User: A tryptophan, with a phenylalanine and leucines along the same helix, marks this site on a Candida protein containing a bacteriophage T5 Orf172 DNA-binding domain. What makes a better 94-residue minibinder against it?

Target, possibly one domain of the protein: MPSKYQCNGITTKGARCRMKCDTPDGYCKYHHTQQPKPKPKPKPKPNQPNNNTGYIYMYTMSNFLNPPKDWNFKVKNLPGASKRDQWVDFNSKKSPYILVKIGMTTQTPRTRIRQWQEKCHHDLTNVGPPNRHLIKKKEHGWLKLFMCLTIQDPEYARWRNEGFYCRNLKLVELTIHRELHGRYGKGDVYCVGCLQENARDRKGDNSSLFGSSYNVHVEWFLIPKRDIDLVYRLIDTTCVHLG

Starting binder: SDEDEEHEADQRRLRALNRQFAREALPRVRRYLRWKKSGRVSPAQKRELEREFNALRRRHKRRLRRGLSPSTARERIELLDAFLKEFFKALRKL

The predicted pose of the binder on its target:
């Protein structure tokens, strides 16, 4: 019996191969190397909670909060930038904005931020509500901080373990990101430290990842510093209602 | 859930710790406010108040670490350090 099925391989001209093979998802002898290899499943992380439960957490570059003298940080594709794909200096001390990454984890926020530090090669700082004074320094007096130390009711219902606790973690993160993109715009912000490994491999096949060759994603939200409490409230409320 | 129950236990312990901090810190904050109103304070008096607050900081950090989960204690310690940083800036300007 002749083979019944068309090879699923792609020729060098980009067209589907016309050779025949024995299975509907198969490849001929000339294209068998194009067969998808099963991805290794990531090993489950030890001591993770149940599925879809964890934390929404937020961080920034530590040097955005307290830049060293003459420190320069190069980024490209800031939201609202008129010049795409140009490296520009971003000076968070002189800006009314801060770049913040908002993510999810089933680990602890502290552990996940440490993992990102190893990939990004920059010191990162959690900028959740206990650290708002690092962003809104002009509006932080000792009296407000004193009130926080003496008031018994929590300001945010889900704040614990350096993040916002919730179930339905992916739905919650997606909802938060959509709201923030609608309010502040979306940017494909890249940092120089995360791109160094990818600069050598410019072919970019199957890669939409930036910063490193594997799993590092360096997209930030450009948030007005005056709005940080609104952002905390948005995250907490979303965790309460959906999580 | 077990996470919600642990959170509630932390919150009960935190309320007690906040009361204790307030009991110890308020007389010292009132002393600062009296100096600010009068305009009369010596460098020696400022140094003494700083010493008292640094002793309170050490005691309160121990209480936080003993009484709360490690992540909650770390957050409260960061708040305490931030408060004292800003308070000492204000005190030194008197």
């Amino acid at each position: 019996m002749p083979s019944k099925y068309q090879c699923n391989g792609i020729t060098t001209k980009g067209a589907r191969c016309r050779m025949k093979c024995d299975t509907p998802d198969g490849y001929c002898k000339y294209h068998h190397t194009q067969q998808p290899k099963p991805k290794p499943k990531p090993k489950p992380k030890p001591n993770q909670p149940n599925n879809n439960t964890g934390y929404i957490y937020m961080y920034t570059m530590s040097n955005f909060l307290n830049p060293p003298k003459d420190w320069n940080f190069k980024v490209k594709n800031l939201p609202g930038a008129s010049k795409r794909d140009q490296w520009v200096d971003f000076n968070s001390k002189k800006s009314p904005y801060i770049l913040v990454k908002i993510g999810m984890t089933t680990q602890t926020p502290r552990t996940r931020i440490r993992q990102w530090q190893e990939k990004c090669h920059h010191d990162l700082t959690n900028v959740g509500p206990p650290n708002r004074h690092l962003i809104k320094k002009k509006e932080h007096g000792w009296l407000k901080l004193f009130m926080c130390l003496t008031i018994q009711d929590p300001e945010y219902a889900r704040w614990r373990n350096e993040g916002f606790y919730c179930r339905n973690l992916k739905l919650v993160e997606l909802t938060i990101h959509r709201e923030l993109h609608g309010r502040y715009g979306k940017g494909d912000v890249y940092c120089v430290g995360c791109l160094q490994e990818n600069a050598r491999d410019r072919k970019g096949d199957n890669s939409s990842l930036f910063g490193s060759s594997y799993n590092v994603h360096v997209e930030w939200f450009l948030i007005p510093k005056r709005d940080i409490d609104l952002v905390y409230r948005l995250i907490d409320t979303t965790c309460v209602h959906l999580g | 859930s077990d996470e919600d129950e642990e959170h509630e236990a932390d919150q009960r312990r935190l309320r007690a710790l906040n009361r204790q901090f307030a009991r110890e810190a308020l007389p010292r904050v009132r002393r600062y406010l009296r100096w600010k109103k009068s305009g009369r304070v010596s460098p020696a008096q400022k140094r003494e108040l700083e010493r008292e607050f640094n002793a309170l900081r050490r005691r309160h950090k121990r209480r936080l670490r003993r009484g709360l989960s490690p992540s909650t204690a770390r957050e409260r310690i960061e708040l305490l350090d931030a408060f004292l940083k800003e308070f000492f800036k204000a005190l030194r300007k008197l």

Model: The binder meets the site with helices 1 and 3, so their side chains are the place to look. Every structure and binding effect here is computed, not measured.

User: Is predicted binding lower or higher after N18D and F87Q?

Model: Much lower, with no reliable placement of the binder. Its N18, in helix 1, originally hydrogen-bonds to the target's I151 backbone and lies against L149 and T150, while F87, in helix 3, covers the target's W142. Both edits make a greasy contact more polar, and either could be responsible. The start remains the running best.

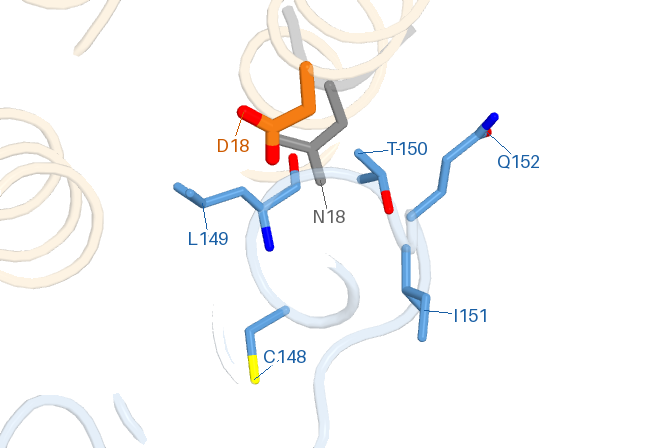
N18D laid onto the earlier pose, with the old side chain gray, the new one orange and target residues C148 to Q152 blue. Each close-up shows one of several predicted models, with close polar atoms joined by dashes; the discussion ignores those that don't recur across predictions.

User: Should I expect E3L and E86R to leave binding intact, or change it?

Model: Change it, much for the better in the prediction, so both are carried forward. Early in helix 1, L3 gives up the glutamate's hydrogen bond to target Y55 and only grazes Y165. In helix 3, R86 keeps contact with target W142 and L145, reaches G141 and hydrogen-bonds to the H140 backbone. Arginine's long stem and donor tip plausibly suit this spot, though the edits are not separated.

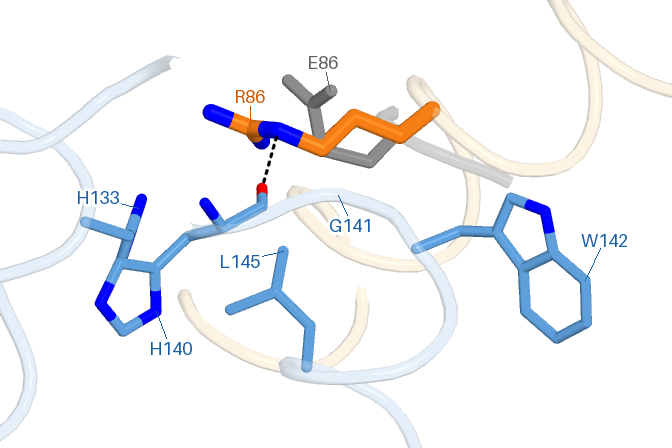
E86R beside target H140, G141, W142 and L145.

User: Rate N18S with R86G as a modification to binding.

Model: Very harmful, the model suggests. The shorter S18 hydrogen-bonds to the target's L149 backbone instead of I151's. G86 loses the H140 bond and scarcely reaches W142, and glycine also tends to destabilize helices. Neither edit is kept.

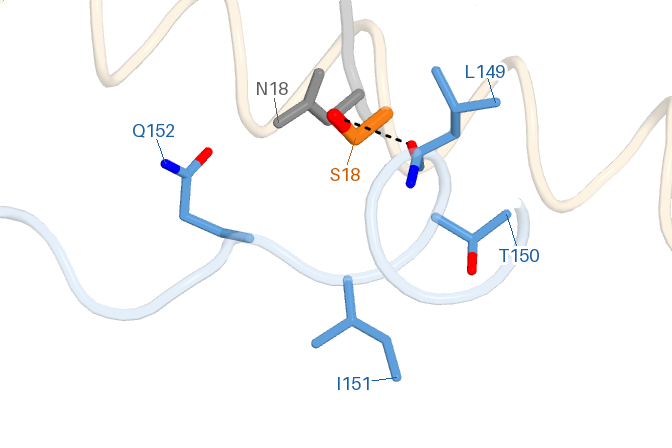
N18S beside target L149, T150, I151 and Q152.

User: Would D10E and K37R leave the binder binding any differently from the running best?

Model: Yes, more weakly, as predicted, so they are dropped. Both helix 1 positions keep their charge, and neither has a steady target contact before or after. The binder's R76 loses its hydrogen bond to the target's L149 backbone, but the contacts do not show why.

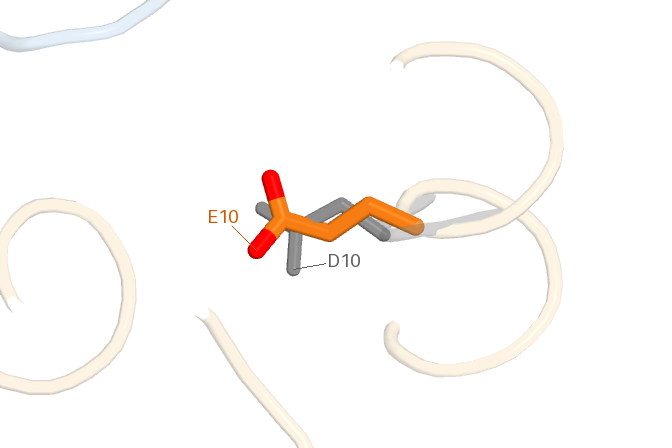
D10E, with no target residue close enough to draw.

User: Is binding lower or higher after L3D and Q11Y?

Model: Lower, by prediction, despite added contacts from helix 1. D3 forms a salt bridge with target R160 and rests against Y165. Where Q11 only brushes target P154, Y11 lies against D153 and P154 and hydrogen-bonds to the Q152 backbone. R76 again loses its L149 bond, which may offset these gains. The running best stands.

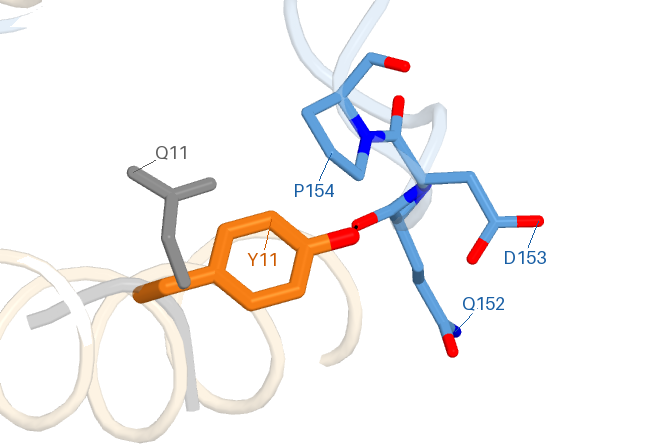
Q11Y beside target Q152, D153 and P154.

User: Should I expect A25I and Y32R to change binding?

Model: Yes, much for the worse, and the model cannot settle on a bound arrangement. In the running best, helix 1 sets A25 against target F146 and Y32 against W142. A β-branched side chain may fit poorly at 25, or the tryptophan may need its aromatic partner. Both edits are discarded.

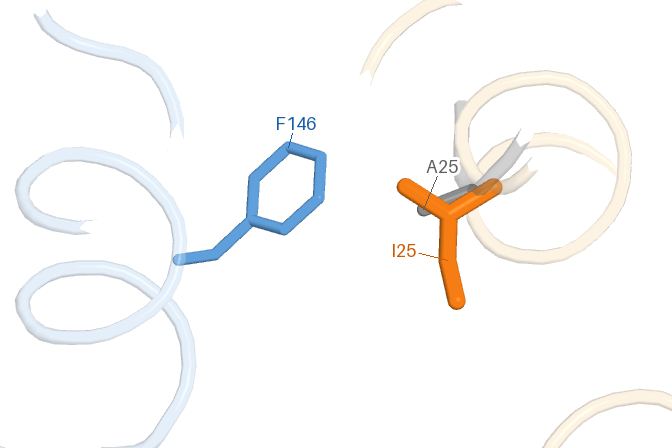
A25I laid onto the earlier pose, beside target F146.

User: How do you rate A25V with R74A?

Model: Most likely very harmful to predicted binding, so neither stays. V25 still touches target F146, but the binder's F21 loses that ring. In helix 3, A74 gives up a salt bridge with target E162 and most of its contact with the like-charged R110. Easing that repulsion and gaining contacts with target H133 and L145 apparently do not compensate.

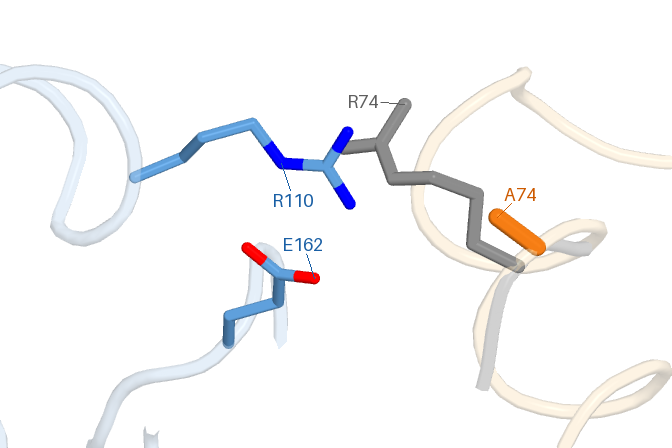
R74A beside target R110 and E162.

User: Would A25Y bind any differently from the running best?

Model: Yes, more strongly in the prediction, and it joins the running best. The contacts do not explain this, since Y25 only skims target F146, which alanine sits against. Size alone is evidently no obstacle here. Isoleucine and valine may suffer from β-branching, but each comes with another edit.

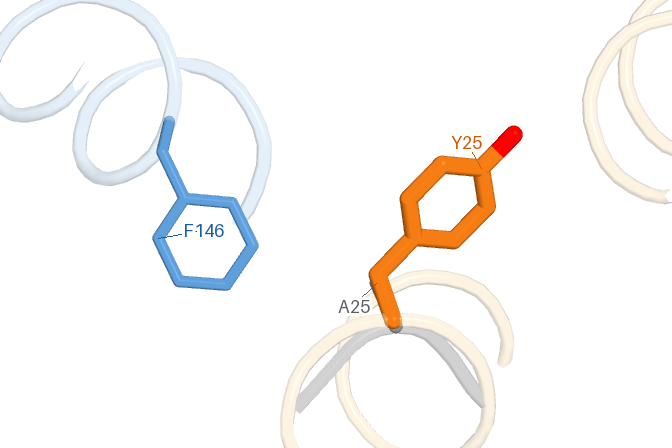
A25Y beside target F146.

User: Is binding lower or higher after D10E alone?

Model: Predicted binding is lower, so D10 stays. Neither acid holds a steady target contact. The binder's S71 stops nestling against target N161, a distant change that offers no clear explanation.

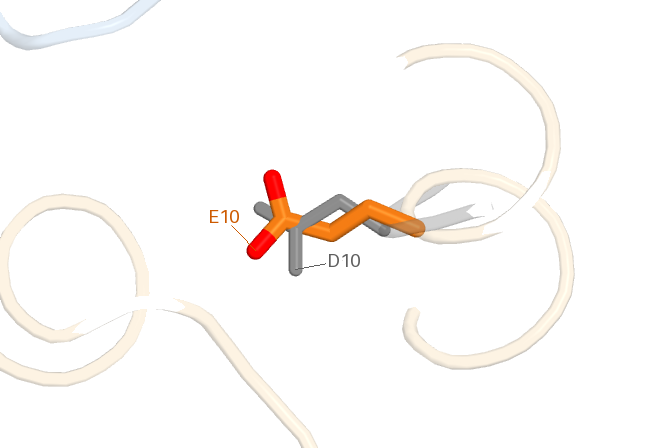
D10E, with the old binder laid onto the new pose and no target residue close enough to draw.

User: Should I expect A82V to leave binding intact, or change it?

Model: Leave it intact, according to the model. In helix 3, valine meets target H133 and L145 more fully than alanine does, but the binder's L79 loses contact with C148, and R86 with G141. The gains and losses may cancel, and A82 is retained.

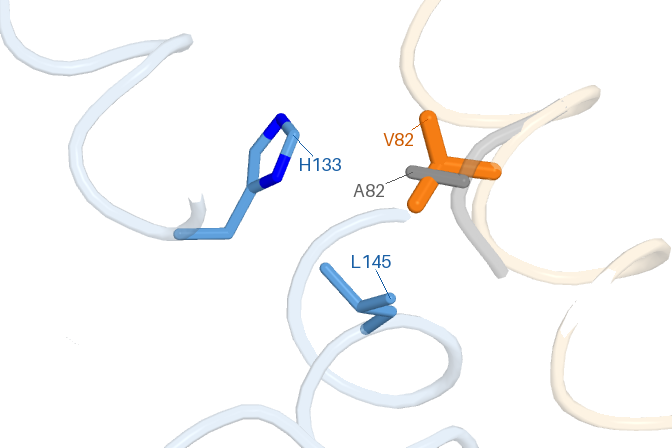
A82V beside target H133 and L145.

User: Rate E75Y.

Model: Very harmful, on the predictions, and not adopted. E75, in helix 3, lies against target P130 and W159 and hydrogen-bonds to the latter. Tyrosine keeps only P130, and the neighboring binder residue R74 loses its salt bridge with target E162. The spot seems to prefer a slim hydrogen-bond acceptor to a bulky ring.

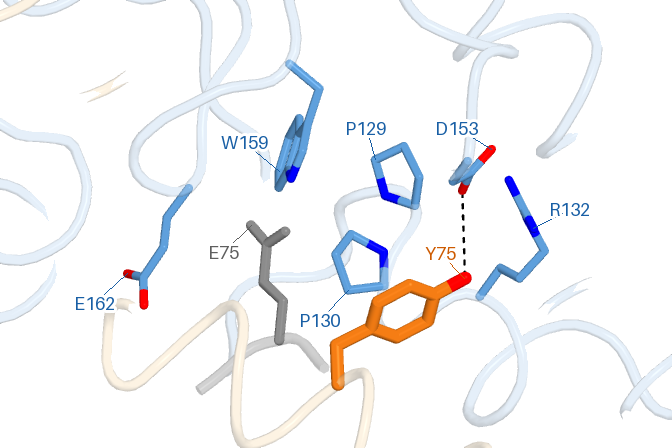
E75Y among target P130, W159 and E162.

User: Would R76Q and L80M make any difference?

Model: Yes, much weaker binding is expected, with no dependable pose. In the running best, R76 hydrogen-bonds to the target backbone at C148 and L149, and both it and L80 press against L149 from helix 3. Glutamine may be too short for those bonds, though methionine could also contribute. Both are set aside.

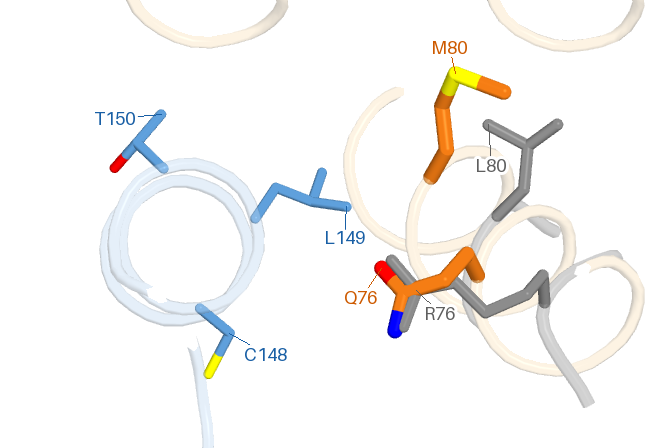
R76Q and L80M beside target C148, L149 and T150.

User: Is binding lower or higher after E78N and L79A?

Model: Much lower in the model, which finds no convincing complex, so neither is kept. Within helix 3, E78 only brushes target N131, whereas L79 sits against C148 and L149. Losing that hydrophobic bulk is the likelier cause, though it is not tested alone.

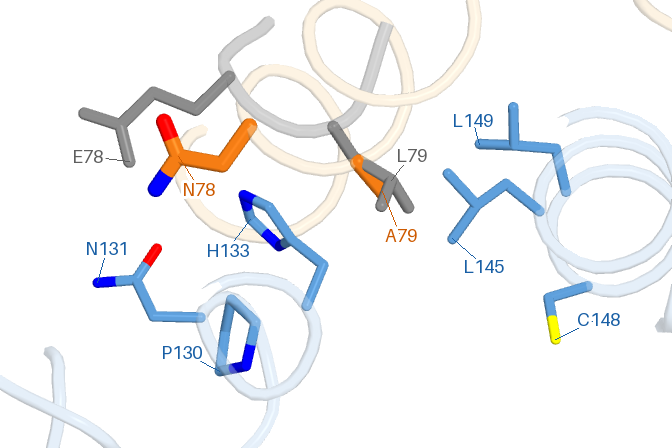
E78N and L79A near target N131, C148 and L149.

User: Should I expect L3E and F87M to change binding?

Model: Yes, for the better, by prediction, and both are carried forward. Restored to glutamate, position 3 still touches target Y165, and M87 takes over the contact with W142. Flexible, nonpolar methionine may mold well to the tryptophan, but the contacts barely change and cannot assign the credit.

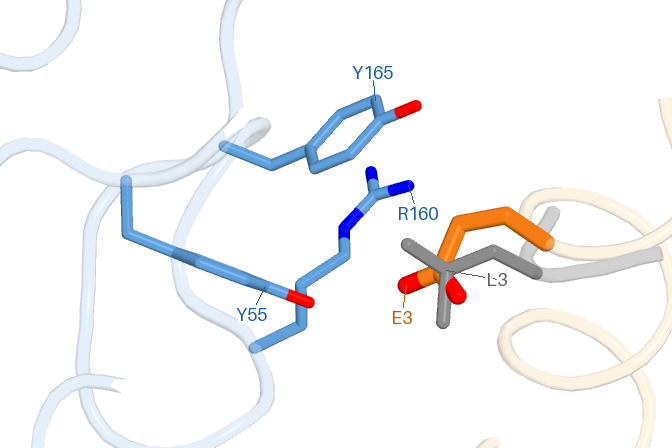
L3E near target Y55, R160 and Y165.

User: Rate R15L with A82G.

Model: Very harmful, as computed, so both are dropped. In helix 1, L15 still touches target Q152, but the binder's R19 loses its hydrogen bond to that residue. G82 loses alanine's faint contact with target H133 and may loosen helix 3. Either edit could account for the drop.

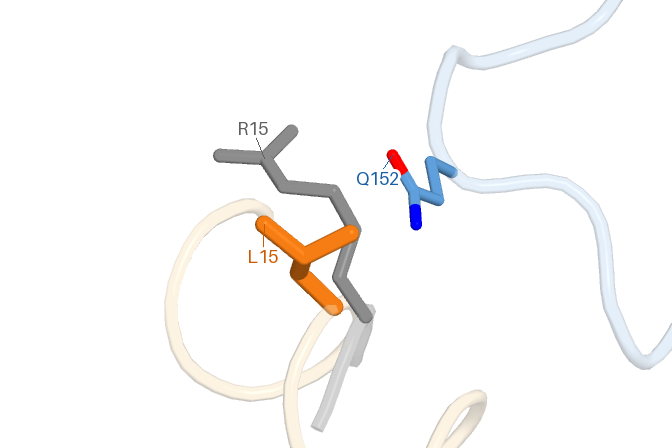
R15L beside target Q152.

User: Which design is best overall?

Model: The one carrying A25Y, E86R and F87M, with position 3 back at glutamate. It is predicted to bind far better than the start, with a confidently modelled interface.

Its sequence: SDEDEEHEADQRRLRALNRQFAREYLPRVRRYLRWKKSGRVSPAQKRELEREFNALRRRHKRRLRRGLSPSTARERIELLDAFLKRMFKALRKL

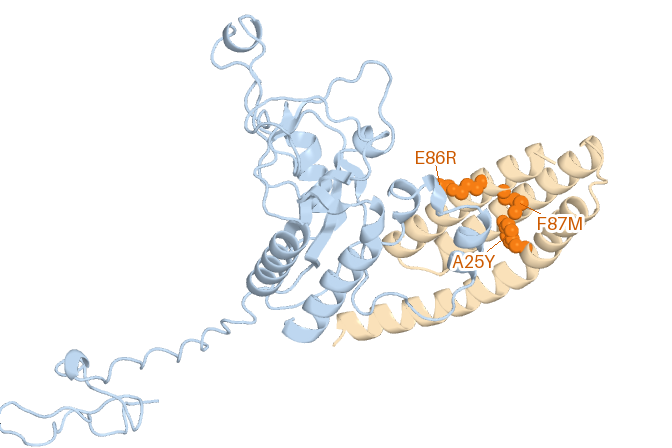
The final complex, with the target pale blue, the binder pale orange and side chains that differ from the start as orange spheres.

User: What does this target want from a binder?

Model: The predictions favor a hydrophobic face over the target's W142, F146 and L149, supplied by binder F21, L26, V29, Y32, L33, L79, L80, F83 and M87. Around it, they favor polar side chains that reach the target's backbone: N18 to I151, R76 to C148 and L149, and R86 to H140. Binder E75 accepts a hydrogen bond from target W159, while R74 and D4 pair with target E162 and R160. Tyrosine is preferred at binder position 25, and either alanine or valine serves at 82.

The predictions disfavor a bulky ring at 75 and glutamate at 10. Less certainly, because these edits come in pairs, they argue against shortening the backbone-bonding side chains, shrinking L79, making the contacts with W142 more polar, β-branching at 25 and glycine in helix 3.